# Mutating a minibinder against the copper chaperone PCu(A)C

The starting design was a 70-residue minibinder that met its target, PCu(A)C from an uncultured Campylobacter species, with one helix and one strand.

Target sequence: MIKKSMFIFGLLSSFIFANDIRISDAFAFESPTNSKHGAVFLKIENVGDKDINLIKASSNISDNVELHTHSDENGVIRMIKVDKMTIKAKSSLELKPKHEHIMLLNLKRPITKSTKIQLQLAFDNKSIVTVRNIAIKSR

Starting binder: DLEEEAELAAWAPIELMIVSPDEVPESGTESEDDVEVTYEPERLSPDRLRVIVRDEDGEVLERKILERVR

Co-folded model of the target and the binder:
């Protein structure tokens, strides 16, 4: 009887997976003139013991959100749509221009300093992380 | 370091331009005016832009190709 509480929550520590993902430094730029698209940049930290993959993103301001990576081979930069972004165990991934980023295609409205962006990140461990308070930077 | 941040900010709009392959780029699209460097994108094809990077004297610093891979 005295051992039941101790062992029960020990096994339930697997739900800590939702807390193993930390998002920081989230921002987007104000929309360029005539652009119908936007991008979100942020840092994803995996403090857990297993690799995780970001597999989908969604947003309140776009119905078509893509995950992108870049490669650079002798002055040719390839922007590549990917199905996932891997964040190694005990590591982080920084999304920024010229590197990985989240592309918001066909924005419902231009991004301005008053825009409130919400971003939902879905991971292959079934976690969904909602990102709020995305800073809007001037170009 | 501040120059790197300005470069990244100038590059972000160019990444937005390439995803619109059928749109004609606005003439004279340039990087941020608070950096000493300008970025001049030119669409070569629906999935390719040539980006010429110049200093404030107009000298070419870099020539890059941005290619979208679907």
């Amino acid at each position: 009887m005295i051992k039941k509480s101790m062992f029960i929550f020990g096994l339930l520590s697997s739900f800590i997976f939702a807390n193993d993902i930390r998002i920081s430094d989230a921002f987007a730029f104000e929309s360029p003139t005539n652009s119908k698209h936007g991008a979100v940049f942020l840092k994803i930290e995996n403090v857990g013991d297993k690799d995780i993959n970001l597999i989908k993103a969604s947003s309140n301001i776009s119905d078509n959100v893509e995950l992108h990576t870049h490669s650079d081979e002798n002055g040719v930069i390839r922007m590549i749509k990917v199905d996932k972004m891997t964040i190694k165990a005990k590591s982080s991934l920084e999304l920024k221009p010229k590197h990985e980023h989240i592309m918001l295609l066909n924005l419902k409205r231009p991004i301005t300093k008053s825009t409130k962006i919400q971003l939902q990140l879905a991971f292959d461990n079934k976690s969904i992380v909602t990102v709020r308070n995305i800073a809007i930077k001037s170009r | 370091d501040l120059e790197e941040e300005a470069e990244l900010a100038a590059w972000a709009p160019i990444e937005l331009m390439i995803v619109s392959p059928d749109e004609v780029p606005e003439s004279g699209t340039e990087s941020e005016d608070d950096v000493e460097v300008t970025y001049e994108p030119e669409r070569l094809s629906p999935d390719r832009l040539r980006v010429i990077v110049r200093d404030e004297d107009g000298e070419v610093l870099e020539r890059k190709i941005l290619e979208r891979v679907r």

Binder helix 1 lay across a surface that included target F29, P32, H37, M79 and P97. Binder strand 4 paired with the target's backbone from G75 to K81. All structures and outcomes here came from modelling, so each statement about binding is a prediction, not a measurement. Every mutant was built on the baseline, the best design up to that point, and compared with it.

## L16Y

L16Y was predicted to be deleterious. In helix 1, the leucine had nestled against target P32, H37, G38 and M103, whereas the mutant could not be placed reliably. A rigid, polar-tipped ring was probably too much for this space.

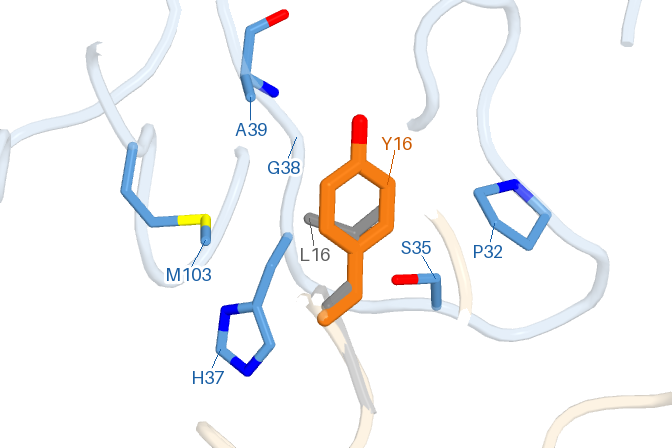
L16Y near target P32, H37, G38 and M103, with the old side chain gray, the new one orange and target residues blue. These views use one predicted model apiece and draw its polar contacts as dashes; some don't hold up in repeat predictions, and the text doesn't count them.

## I18E and V19L

With I18E and V19L together, predicted binding was much weaker. On helix 1, I18 had touched target M79, and V19 had rested on target H37 and L105. No dependable binding mode emerged. Either a charge beside methionine or the longer leucine could have been responsible.

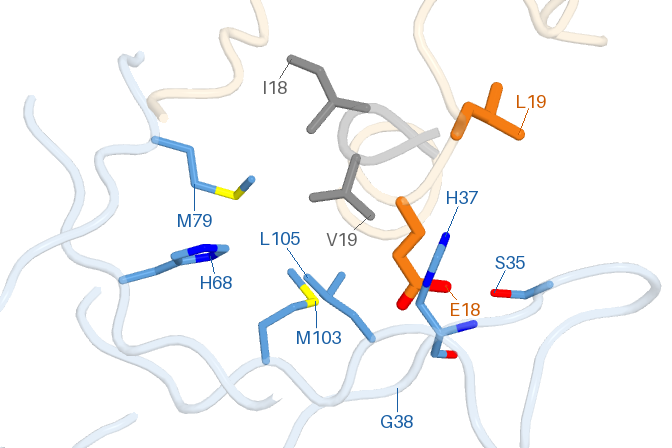
I18E and V19L, overlaid on the baseline pose, near target H37, M79 and L105.

## E15K

The calculation strongly disfavored E15K. This helix 1 glutamate had hydrogen-bonded to target H70 and the backbone of K98, while lying against M79 and P97. The mutant's position was uncertain, but lysine cannot accept hydrogen bonds and would bring positive charge toward target K98.

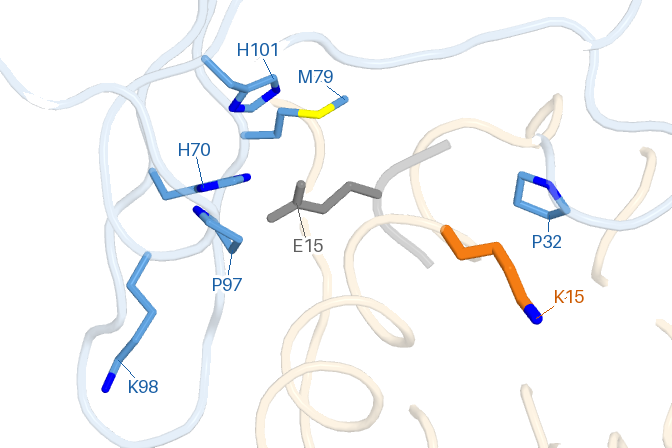
E15K beside target H70, M79, P97 and K98.

## K64P and L66M

The K64P and L66M double mutant was less likely to bind, by the model. Both strand 4 residues had touched target I77, and K64 had formed a salt bridge with target D72. The mutant found no convincing placement. Proline removes that charge and tends to distort strands, though methionine may also have contributed.

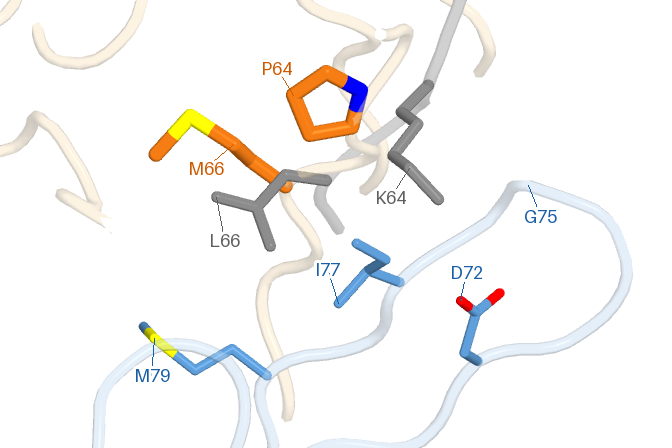
K64P and L66M, overlaid on the baseline pose, near target D72 and I77.

## E15Y

E15Y made the modelled interaction weaker and left its geometry unresolved. Tyrosine can hydrogen-bond, but its hydroxyl sits at the end of a bulky ring and probably could not reproduce glutamate's bonds to target H70 and K98.

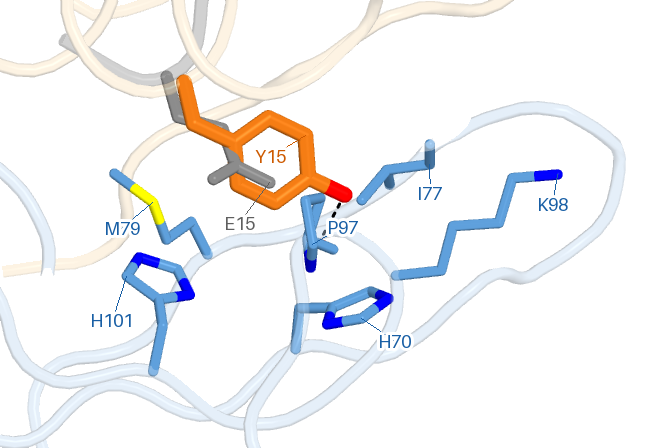
E15Y among target H70, M79, P97 and K98.

## I18F and S20P

Combining I18F with S20P weakened predicted binding. I18 had contacted target M79, and S20, in the loop after helix 1, had hydrogen-bonded to target H37. With no trustworthy structure for the mutant, both the larger ring and the loss of serine's hydroxyl remained possible causes.

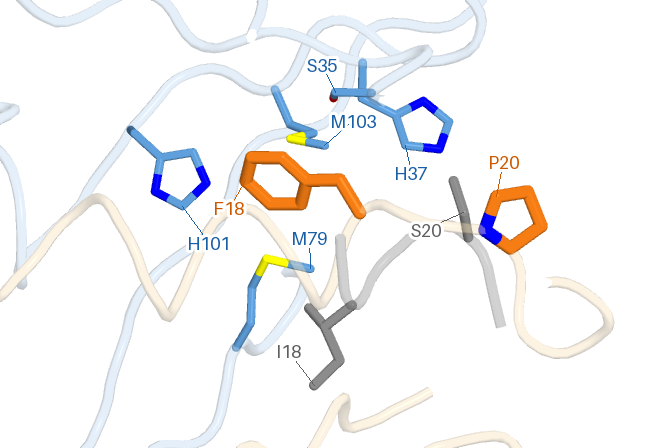
I18F and S20P with target H37 and M79.

## E15R

E15R was predicted to be highly deleterious, and the model did not settle on a complex. Like lysine, arginine replaced an acceptor with a positively charged donor. Both fared worse than tyrosine, suggesting that positive charge near target H70 and K98 added to the cost of losing glutamate.

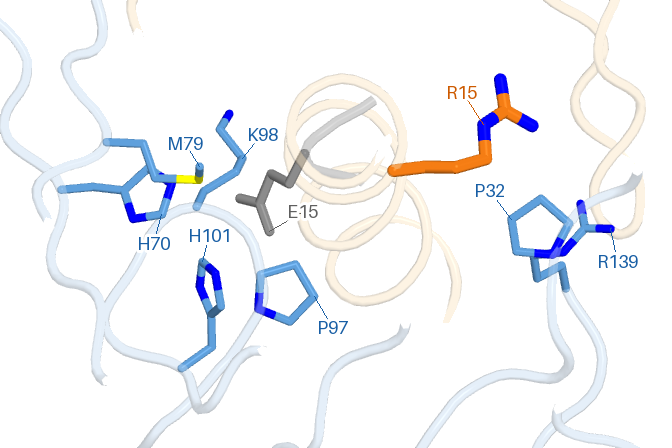
E15R, overlaid on the baseline pose, near target H70, M79 and K98.

## E67L

By the model, E67L was far less likely to bind. In strand 4, E67 had made backbone hydrogen bonds with target I77 and M79, and a salt bridge with R78. The mutant had no reliable orientation. Leucine could in principle keep the backbone bonds, so the lost charge pair was the likelier cause.

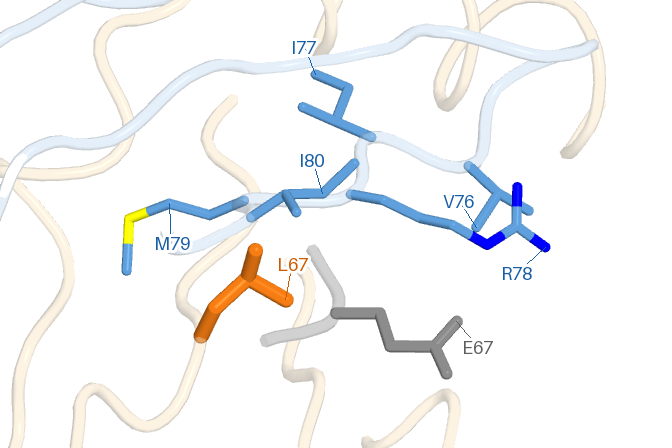
E67L, overlaid on the baseline pose, beside target I77, R78 and M79.

## E32D and V53I

The calculation favored E32D with V53I, and this mutant became the baseline. Neither binder position, in strands 1 and 3 respectively, touched the target consistently before or after. A salt bridge did appear between binder E30 and target R139. A small adjustment of the binder's sheet might explain it, but neither mutation could be credited alone.

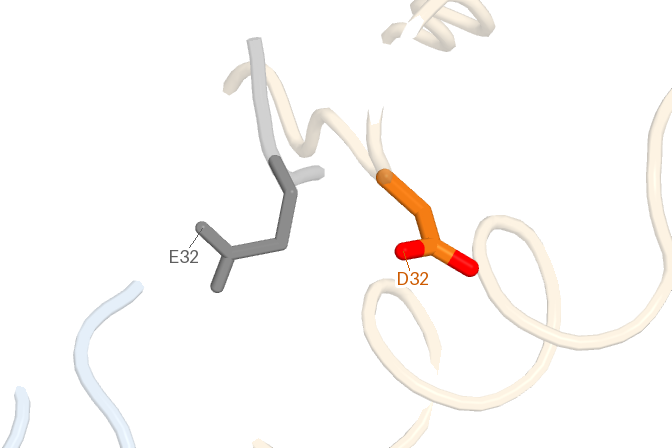
E32D, with the old binder overlaid on the new pose and no target residue close enough to draw.

## R54Y

R54Y made predicted binding much stronger and was carried forward. This strand 3 position had no lasting target contact as either residue. Elsewhere, binder E67 gained packing against target R78, but binder E7 lost its salt bridge to target K98, binder A9 left target F29, and binder K64 approached the like-charged K98.

Those mixed changes did not explain the gain. Tyrosine is a good strand former and may have steadied the binder's own fold.

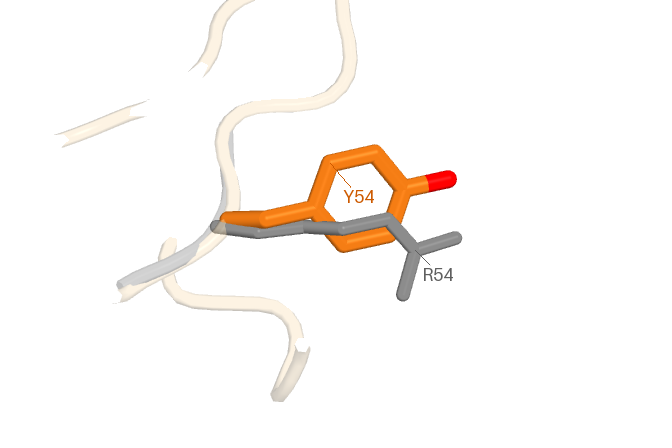
R54Y, with no target residue near enough to be shown.

## E26R

E26R was predicted to be neutral, so the baseline stayed. The loop glutamate had made no persistent target contact, and arginine only grazed target N34. Charge seemed to matter little at this edge of the interface.

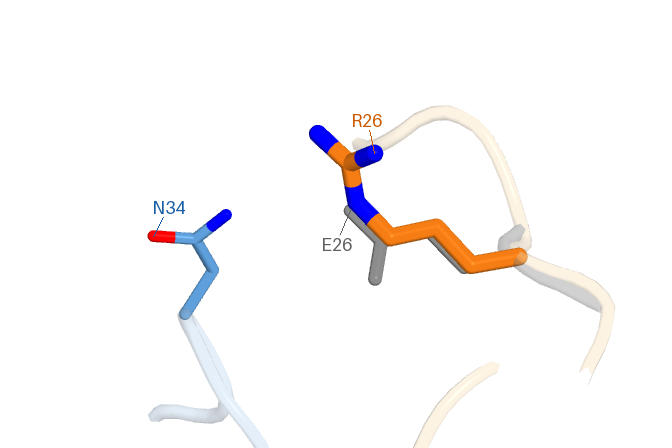
E26R near target N34.

## L66Y

The modelled interaction became far weaker with L66Y. Leucine had lain against target I77 within the paired strands, and the tyrosine mutant could not be positioned with confidence. Together with the earlier mutant containing L66M, this suggested a preference for a compact, branched hydrophobe.

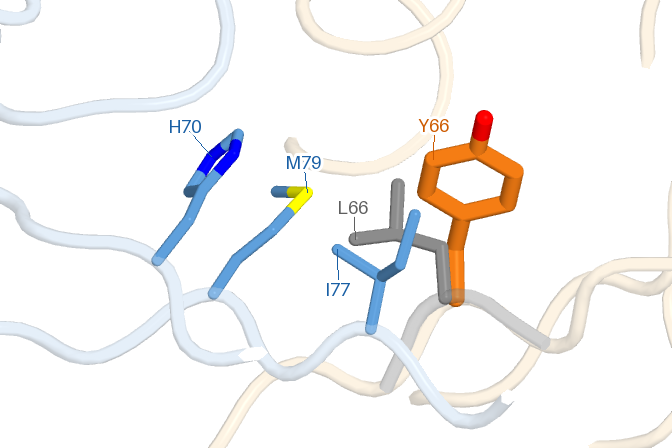
L66Y beside target H70, I77 and M79.

## P13M, D22E and D32E

The triple mutant P13M, D22E and D32E was more likely to bind, by the model, and took over as the baseline. In helix 1, P13 had by then only brushed target P32, whereas methionine reached target F29, P32 and R139. Binder E22, in a loop, stayed clear of the target, and the restored E32 just grazed target K137.

Binder A9 regained target F29 and binder E15 packed against target H70. Binder K64 moved away from target K98, while binder L8 and W11 lost contact with target K98 and P97, respectively. Methionine's reach and better helix-forming character offered a plausible explanation, but it was never tested alone.

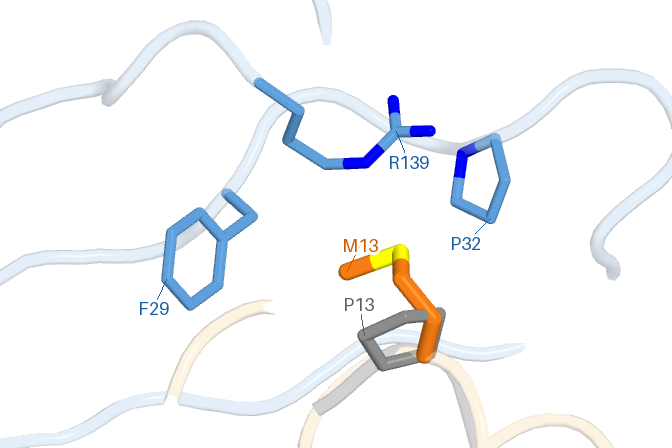
P13M with target F29, P32 and R139.

## E15F and V69L

E15F paired with V69L was predicted to be deleterious. Phenylalanine contacted target H70, M79, K98 and H101 but gave up glutamate's hydrogen bonds. In strand 4, L69 kept valine's packing on target R78 and I80 and its backbone bonds to M79 and K81. Binder R68 also reached target M79, and binder E62 came near the like-charged target D72. The lost hydrogen bonds were the likeliest cause, consistent with the other E15 mutants, although V69L could have contributed.

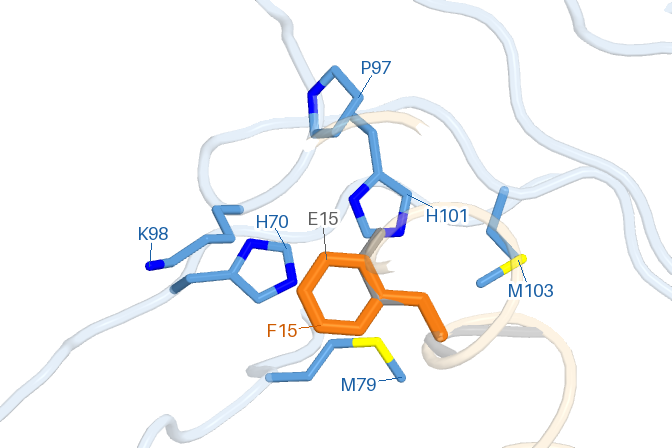
E15F among target H70, M79, K98 and H101.

## L8Q

Predicted binding was essentially unchanged by L8Q, which was not kept. Glutamine leaned on target P97 as leucine had, so this helix 1 contact apparently did not need a fully hydrophobic residue.

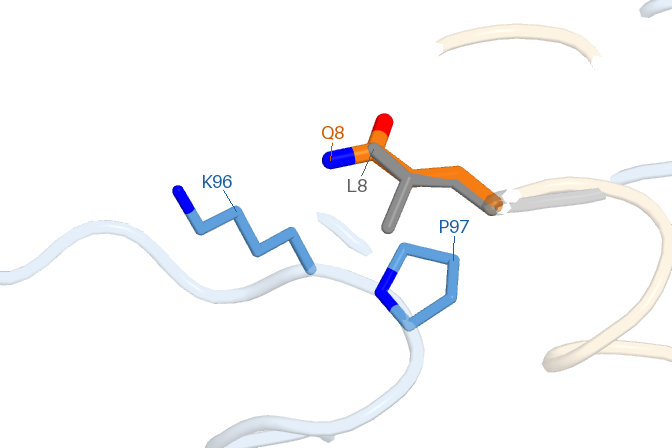
L8Q next to target K96 and P97.

## M13E and E30V

The calculation was indifferent to M13E with E30V, and the baseline stood. Binder E13 kept contact with target P32, lost F29 and formed a salt bridge with R139. Meanwhile, V30 in strand 1 gave up the packing and salt bridge that E30 had made with that arginine. One acidic partner may simply have replaced the other.

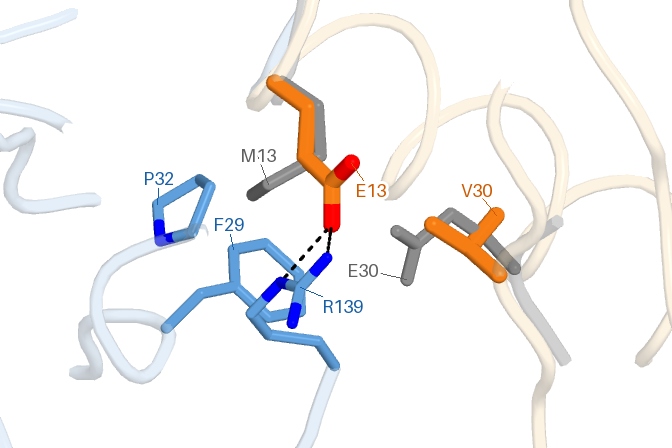
M13E and E30V with target F29, P32 and R139.

## E22K

E22K left the modelled interaction about the same and was not adopted. Neither side chain at this loop position held on to the target, which probably explained why reversing the charge mattered so little.

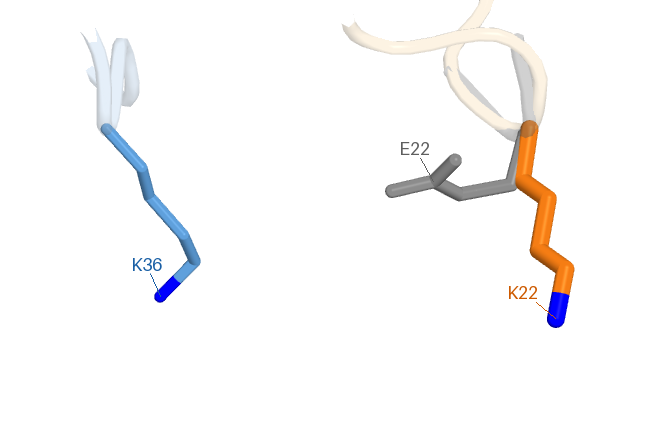
E22K near target K36.

## A9L and W11N

Together, A9L and W11N were strongly disfavored by the calculation. In helix 1, A9 had sat against target F29, and W11 had covered target I77 and K98. No credible complex was obtained. Leucine may have crowded F29, asparagine may have removed too much nonpolar surface, or both.

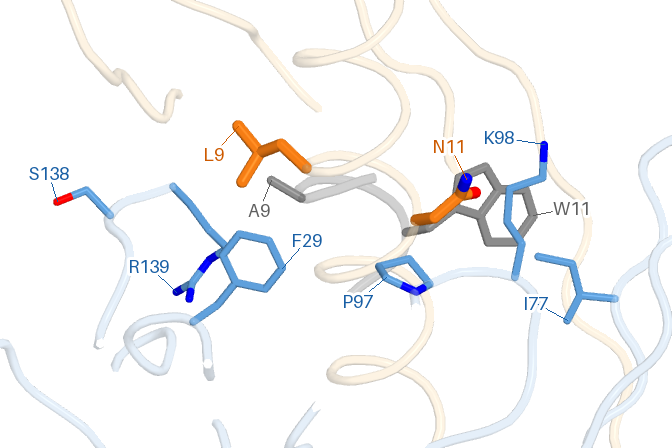
A9L and W11N near target F29, I77 and K98.

## The final design

The best design carried P13M, D22E, V53I and R54Y, with position 32 back at glutamate. Its predicted binding was much stronger than the starting design's, and its interface was modelled with confidence.

Final binder: DLEEEAELAAWAMIELMIVSPEEVPESGTESEDDVEVTYEPERLSPDRLRVIIYDEDGEVLERKILERVR

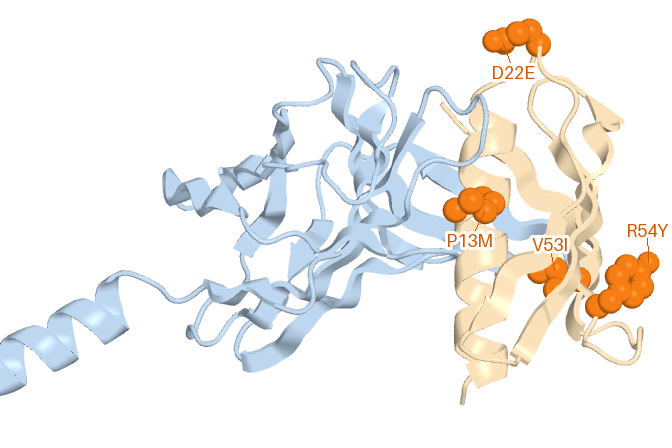
The final complex, with the target pale blue, the binder pale orange and side chains that differ from the start as orange spheres.

## What this target wants from a binder

The predictions favored a strand paired with target G75 to K81 through binder I65, E67 and V69. Along it, they preferred glutamate at 67 facing target R78 and leucine at 66 against target I77. Binder K64 supplied a positive partner for target D72.

On the helix, they favored glutamate at 15 for hydrogen bonds to target H70 and K98, and leucine at 16 near target P32 and M103. Binder A9, W11, I18, V19 and S20 also looked worth keeping, although they were only mutated in pairs. Methionine at 13 fitted against target F29 and P32, and target R139 seemed to accept an acid from either binder position 13 or 30.

The calculations argued against positive or aromatic residues at 15, tyrosine at 16 or 66, and losing the charge at 67. Positions 8, 22 and 26 tolerated the changes tried. The binder's sheet mattered even away from the target, since the largest predicted gain came from tyrosine at 54.